# Reading a minibinder interface on a DNA repair methyltransferase

The target is a bacterial methylated-DNA--[protein]-cysteine S-methyltransferase, an enzyme that repairs DNA by moving an alkyl group onto its own cysteine. The binder is a helical protein of 91 residues.

Target sequence: MDADTGTDTDTDTGTDTGTDAETDTGGRARFDTPLGQCGIAWSSKGLTRFDLPGHGEKRTEAARAGRPLEALGEEMQPSNAPAWVREAMELIRRHLGGNPQDLSVIPTDMDGISPFFRRVYEAARSIPAGETLSYAELAERAGSPKAFRAVGQAMAKNPLPVVVPCHRVLAAGGKLGGFSAPGGTTTKVRLLKLER

Starting binder: MDVADEVYEFLEKIEEELERVGASKEIIEAVRKFKRYVKRQRGNKKLTRDDLINEYYDIEADLNSYDSWSIHRKLSIRQERFMERAFRRLR

The site centers on the target's Phe116, Phe117, Ala147 and Ala150, bordered by basic side chains and loops, and faces the binder's third and fourth helices. All structures and binding effects here are computed, not measured.

Each candidate is compared with the parent, the best design so far, which stays in place unless a replacement is announced. Residues belong to the binder unless marked as the target's.

## K13R, N54R, S68V, R89K

Is this candidate predicted to improve on the parent?

Result: No, it is a large step backward, with no reliable pose. Only Asn54 had steady contacts, hydrogen-bonding to the backbone of target Lys146, Arg149 and Ala150. A long, positive arginine plausibly fits badly there.

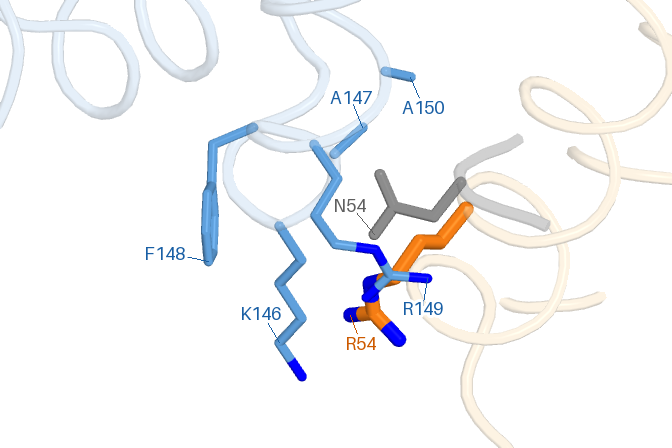
N54R overlaid on the parent's pose near target Lys146, Arg149 and Ala150, with the old side chain gray, the new one orange and target residues blue. Throughout, dashed lines are the polar contacts of just the one model drawn; the text follows the consensus of the predictions, so the two can differ.

## S70A, E80K, E84V

Which way would binding move with these substitutions?

Result: Most likely far downward, and the model cannot place the binder confidently. Glu80 lay against target Pro115 and Phe116, hydrogen-bonding to the latter's backbone. Reversing its charge near target Arg119 may be the main cost.

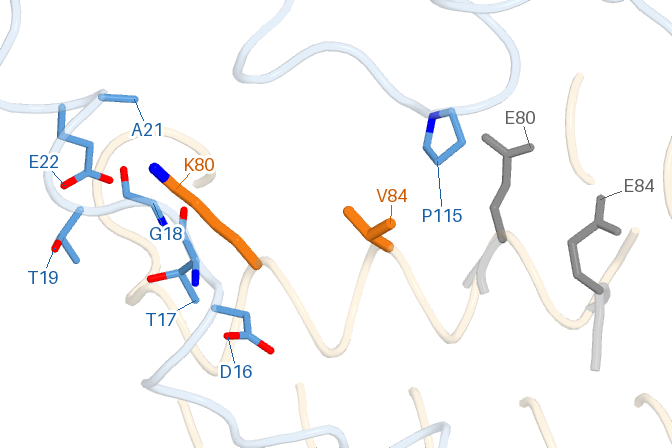
E80K and E84V overlaid on the parent's pose, with target Asp16, Glu22 and Pro115.

## F10Y, E17D, R20K, D58N

What does this set do to binding?

Result: It greatly weakens predicted binding, leaving the pose uncertain. Neutral asparagine cannot keep Asp58's salt bridge to target Arg149. The other positions had no steady target contact but could affect the fold.

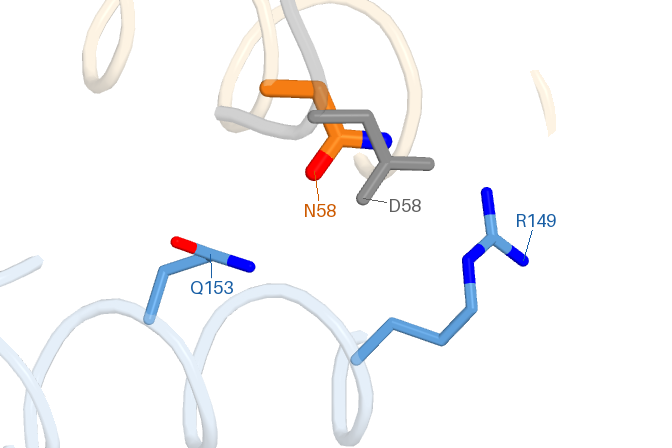
D58N overlaid on the parent's pose beside target Arg149 and Gln153.

## F10L, R49M, D50Q, F82E

Should this candidate bind worse than the parent?

Result: Yes, far worse by prediction, and no dependable pose emerges. Arg49 hydrogen-bonded to target Gly143 and Ser144, and Asp50 to target Ser144 and Lys146. Methionine lacks arginine's donors and glutamine outreaches aspartate, probably disrupting this network.

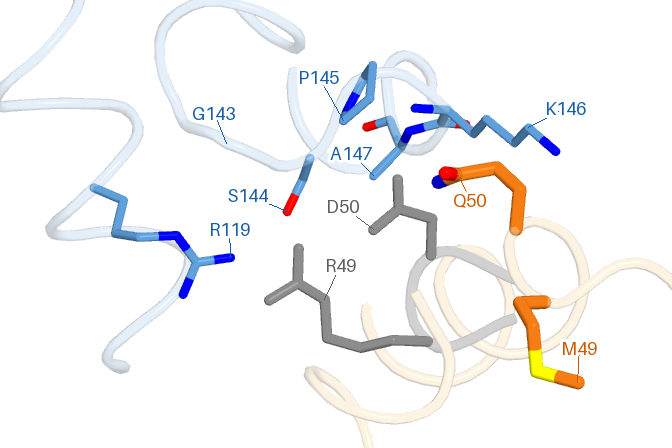
D50Q and R49M overlaid on the parent's pose along target Gly143 to Ala147.

## N54Q, Y57K, H72L, F82Y

Is an improvement expected here?

Result: No, a steep predicted decline, without a trustworthy pose. Tyr57 rested against target Phe116, Phe117, Ala150 and Gln153 and hydrogen-bonded to target Ser114. Lysine is a poor stand-in for that ring, and glutamine may overshoot Asn54's backbone partners.

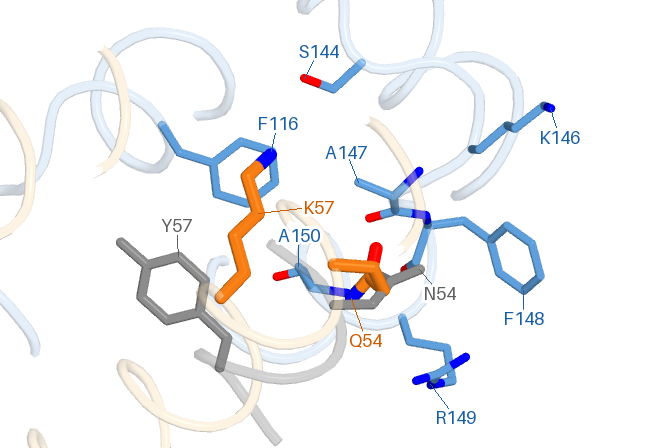
Y57K and N54Q overlaid on the parent's pose near target Phe116, Arg149 and Ala150.

## A61G, S70E, S76G, R81N

If the parent acquires these substitutions, where does binding go?

Result: Probably nowhere; the prediction stays about flat. Gly61 only grazes target Gln153, where alanine nestled, while the pose shifts and Glu55 gains a salt bridge to target Arg149. Loss and gain may cancel.

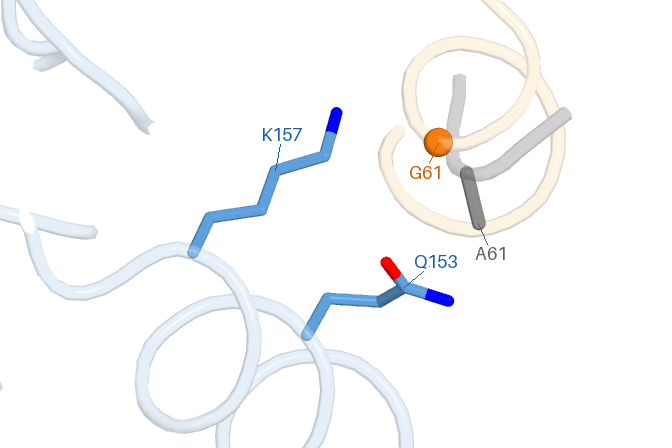
A61G beside target Gln153 and Lys157.

## R49K, D58E, E60D

How do these charge-preserving substitutions affect binding?

Result: They weaken it in the model. In a shifted pose, Glu58 keeps the salt bridge to target Arg149 and Asp60 forms one with target Lys157. Lys49 holds the backbone of target Gly143 but loses target Ser144, suggesting that arginine's branched tip matters beyond its charge.

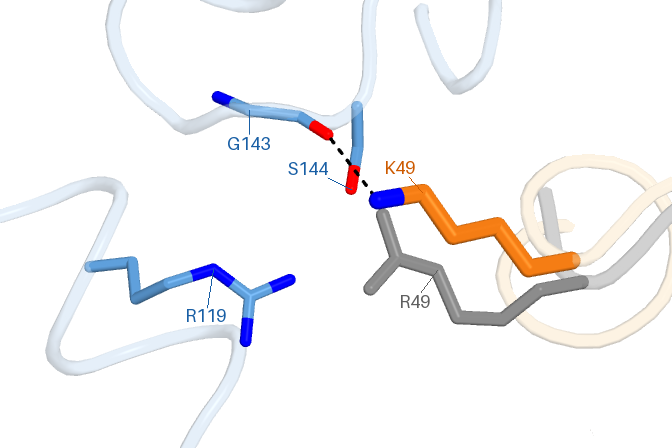
R49K beside target Arg119, Gly143 and Ser144.

## S65E, H72N, M83I

Should we expect weaker binding from this candidate?

Result: No, it is predicted to bind far better and becomes the parent. Ser65 had no steady contact. In the shifted pose, Glu65 forms a salt bridge with the target's Arg49, hydrogen-bonds to the backbone of target Arg64 and lies against target Ala63 and Pro68. Its reach and charge likely supply a new anchor, since Asn72 only brushes the target and Ile83 makes no lasting contact.

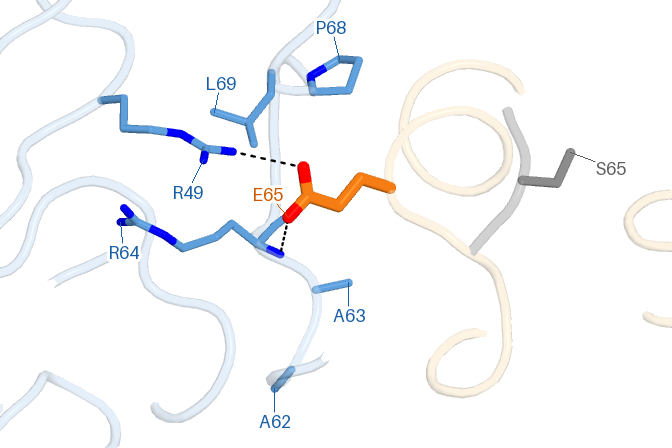
S65E near target Arg49, Arg64 and Pro68, with the old binder laid onto the new pose.

## L63M, E65K, Y66S, E80D

Does the model rate this candidate above the parent?

Result: No, far below. Lys65 loses the salt bridge and backbone bond, as expected for a positive residue facing the target's Arg49. Ser66 gives up tyrosine's packing on target Pro68 and Glu70. The pose shifts, with Asp80 still touching target Pro115 but no longer pairing with target Arg119.

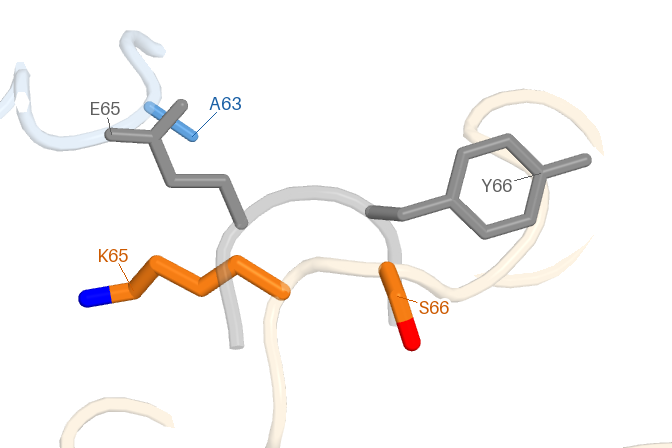
E65K and Y66S near target Ala63, with the old binder laid onto the new pose.

## A61K, S70L

In which direction would this pair move binding?

Result: Upward, the model predicts, and this candidate becomes the parent. Lys61 settles against target Gln153, which alanine only grazed in the outgoing parent, so its longer chain may add useful surface. Leu70 makes no steady contact, though it could favor the helix.

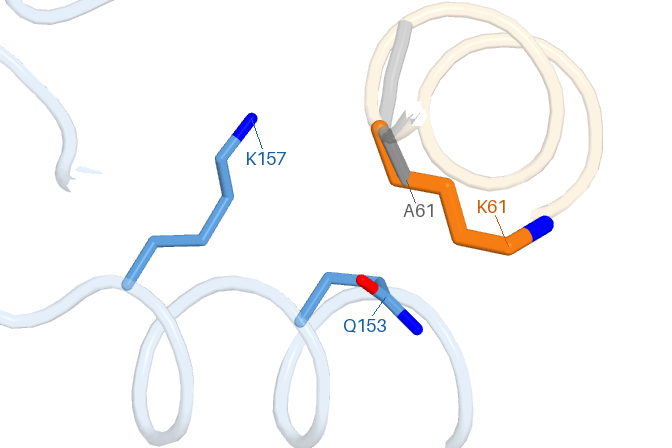
A61K beside target Gln153 and Lys157.

## K33E, R49Q, E65G, Y66F

What happens to binding with this set?

Result: It is predicted to weaken. Gln49 loses the hydrogen bonds to target Gly143 and Ser144, and Gly65 has no side chain to pair with the target's Arg49. Either loss could explain the decline. Phe66, like tyrosine, only skims target Pro68.

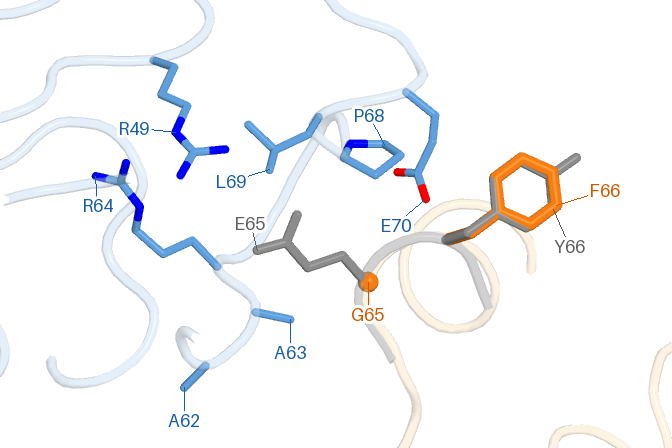
E65G and Y66F near target Arg49, Arg64 and Pro68.

## I53V, L63I, E80F

Would this candidate bind less well than the parent?

Result: Yes, much less well by prediction, with no convincing pose. Valine may underfill Ile53's place against target Phe116 and Ala147, and phenylalanine cannot reproduce Glu80's salt bridge to target Arg119.

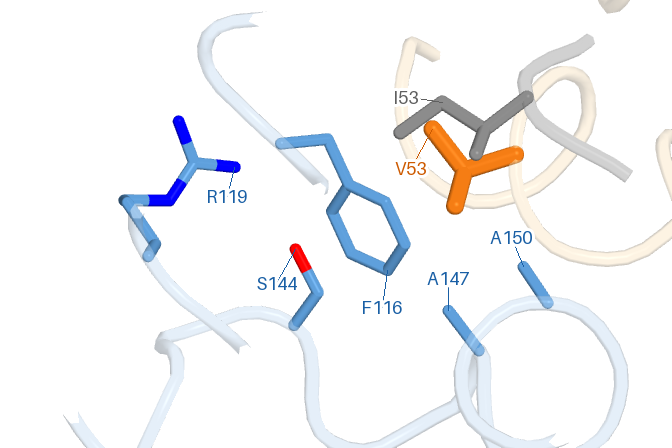
I53V near target Phe116, Ala147 and Ala150.

## E17L, K33E, S68L

Is this a predicted advance on the parent?

Result: No, a large setback. Leu68, like serine, only brushes target Lys157, and positions 17 and 33 have no steady contact. Elsewhere, Glu60 loses its salt bridge to target Lys157, Glu65 its bond to target Leu69's backbone, and Ser76 its packing on target Ser114. The substituted residues' own contacts do not explain this.

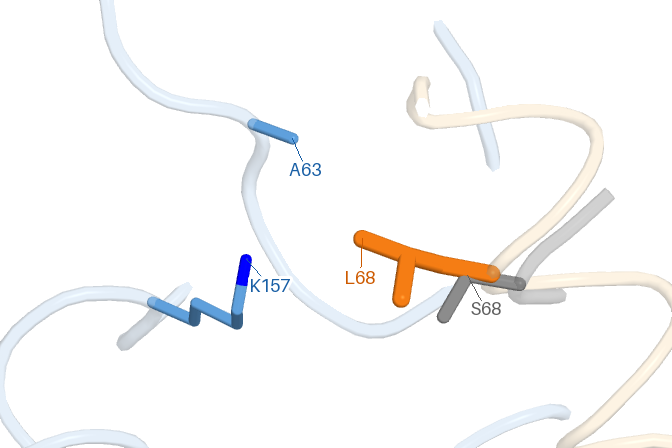
S68L near target Ala63 and Lys157.

## E60L, Y66E, S68L, R73K

Where would these substitutions take binding?

Result: Upward in the prediction, making this candidate the parent. Leu60 gives up the salt bridge to target Lys157, but Leu68 now packs against that lysine, plausibly along its hydrocarbon stem. Lys73 keeps arginine's salt bridge to target Asp111, and Asn72 gains a bond to target Gly112's backbone. Asp58's bridge to target Arg149 disappears, so it seems dispensable here. S68L also appears in the previous candidate, so its value may depend on its companions.

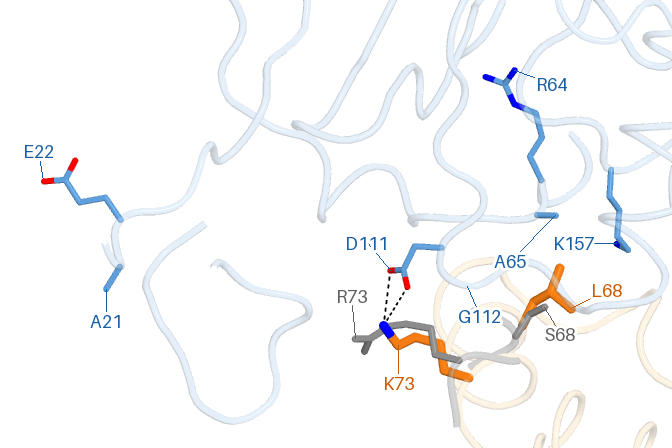
R73K and S68L near target Asp111, Gly112 and Lys157.

## L68F, W69E, E80D

What effect does this trio have on binding?

Result: Predicted binding falls sharply, and the pose becomes unreliable. Trp69 spread across target Gly66, Arg67, Pro68 and Gly112, a surface glutamate probably cannot cover. The bulkier Phe68 and shorter Asp80 may add to the loss.

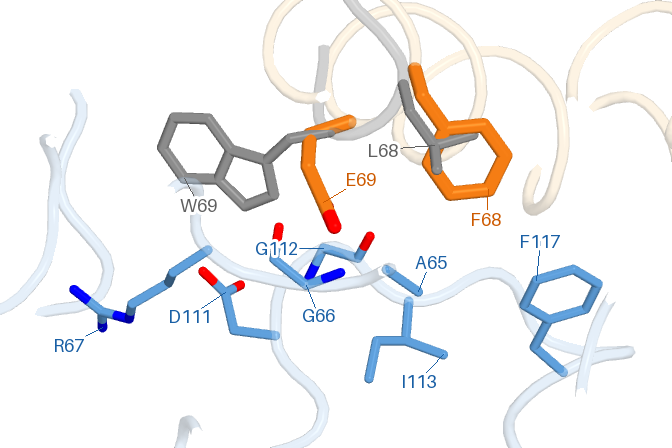
W69E and L68F overlaid on the parent's pose near target Gly66, Arg67 and Gly112.

## R49V, L60V, S76G

Should this candidate fall behind the parent?

Result: Yes, far behind in predicted binding. Val49 cannot make arginine's hydrogen bonds to target Gly143 and Ser144, while Asn72 and Lys73 lose packing on target Ser114 and Gly112, respectively. S76G appears earlier in a roughly neutral candidate, making R49V the likelier cause.

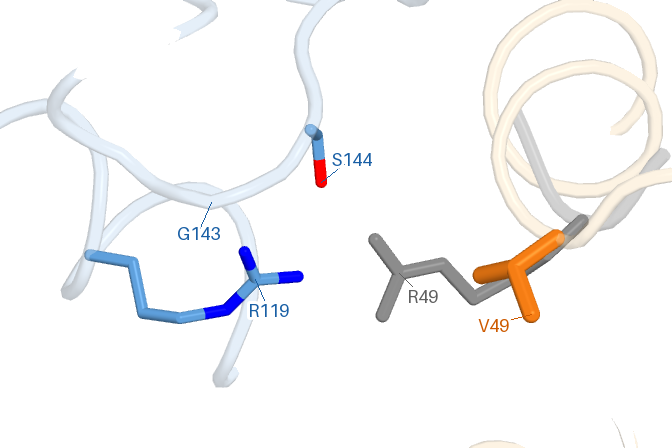
R49V beside target Arg119, Gly143 and Ser144.

## Y57D, E65Q, L68Y, E80D

Is this candidate expected to outperform the parent?

Result: No, it is predicted to be far weaker, with no credible pose. Asp57 puts a charge where tyrosine met the target's phenylalanines, and Gln65 lacks the charge for pairing with the target's Arg49. Tyr68 and Asp80 also alter contacting residues, so the cause cannot be isolated.

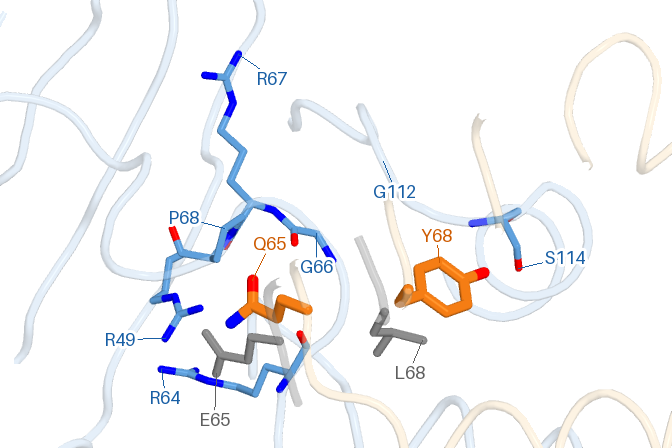
E65Q and L68Y overlaid on the parent's pose near target Arg49, Arg64 and Pro68.

## What the predictions favor

The best design carries S65E, H72N and M83I, then A61K and S70L, then E60L, Y66E, S68L and R73K. It has a confidently modelled interface and is predicted to bind far better than the start.

Final binder: MDVADEVYEFLEKIEEELERVGASKEIIEAVRKFKRYVKRQRGNKKLTRDDLINEYYDILKDLNEEDLWLINKKLSIRQERFIERAFRRLR

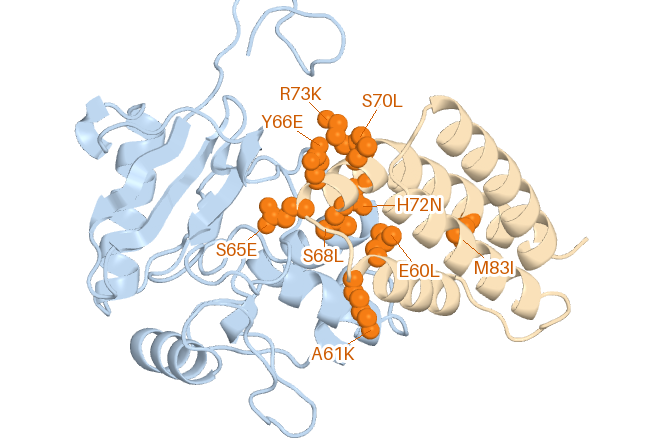
The final complex, with the target pale blue, the binder pale orange and side chains that differ from the start as orange spheres.

Because substitutions come in groups, each positional preference is an inference. On the third helix, the predictions favor hydrophobic Ile53 and aromatic Tyr57 over the patch around target Phe116. Beside them, Arg49 and the short, polar Asp50 and Asn54 hydrogen-bond along the target's Gly143 to Ala150 stretch.

On the fourth helix, they favor glutamates at 65 and 80 facing target Arg49 and Arg119, a broad ring at 69 over target Pro68 and Gly112, and a positive residue at 73 for target Asp111. Asn72 bonds to target Gly112's backbone, while Lys61 and, in this context, Leu68 engage target Lys157.

The changes to avoid are those found only in candidates predicted to be weaker: replacing Arg49 even with lysine, lengthening Asp50 or Asn54, shrinking Ile53, trading the rings at 57 or 69 for charges, removing or reversing the charge at 65 or 80, and shortening Glu80.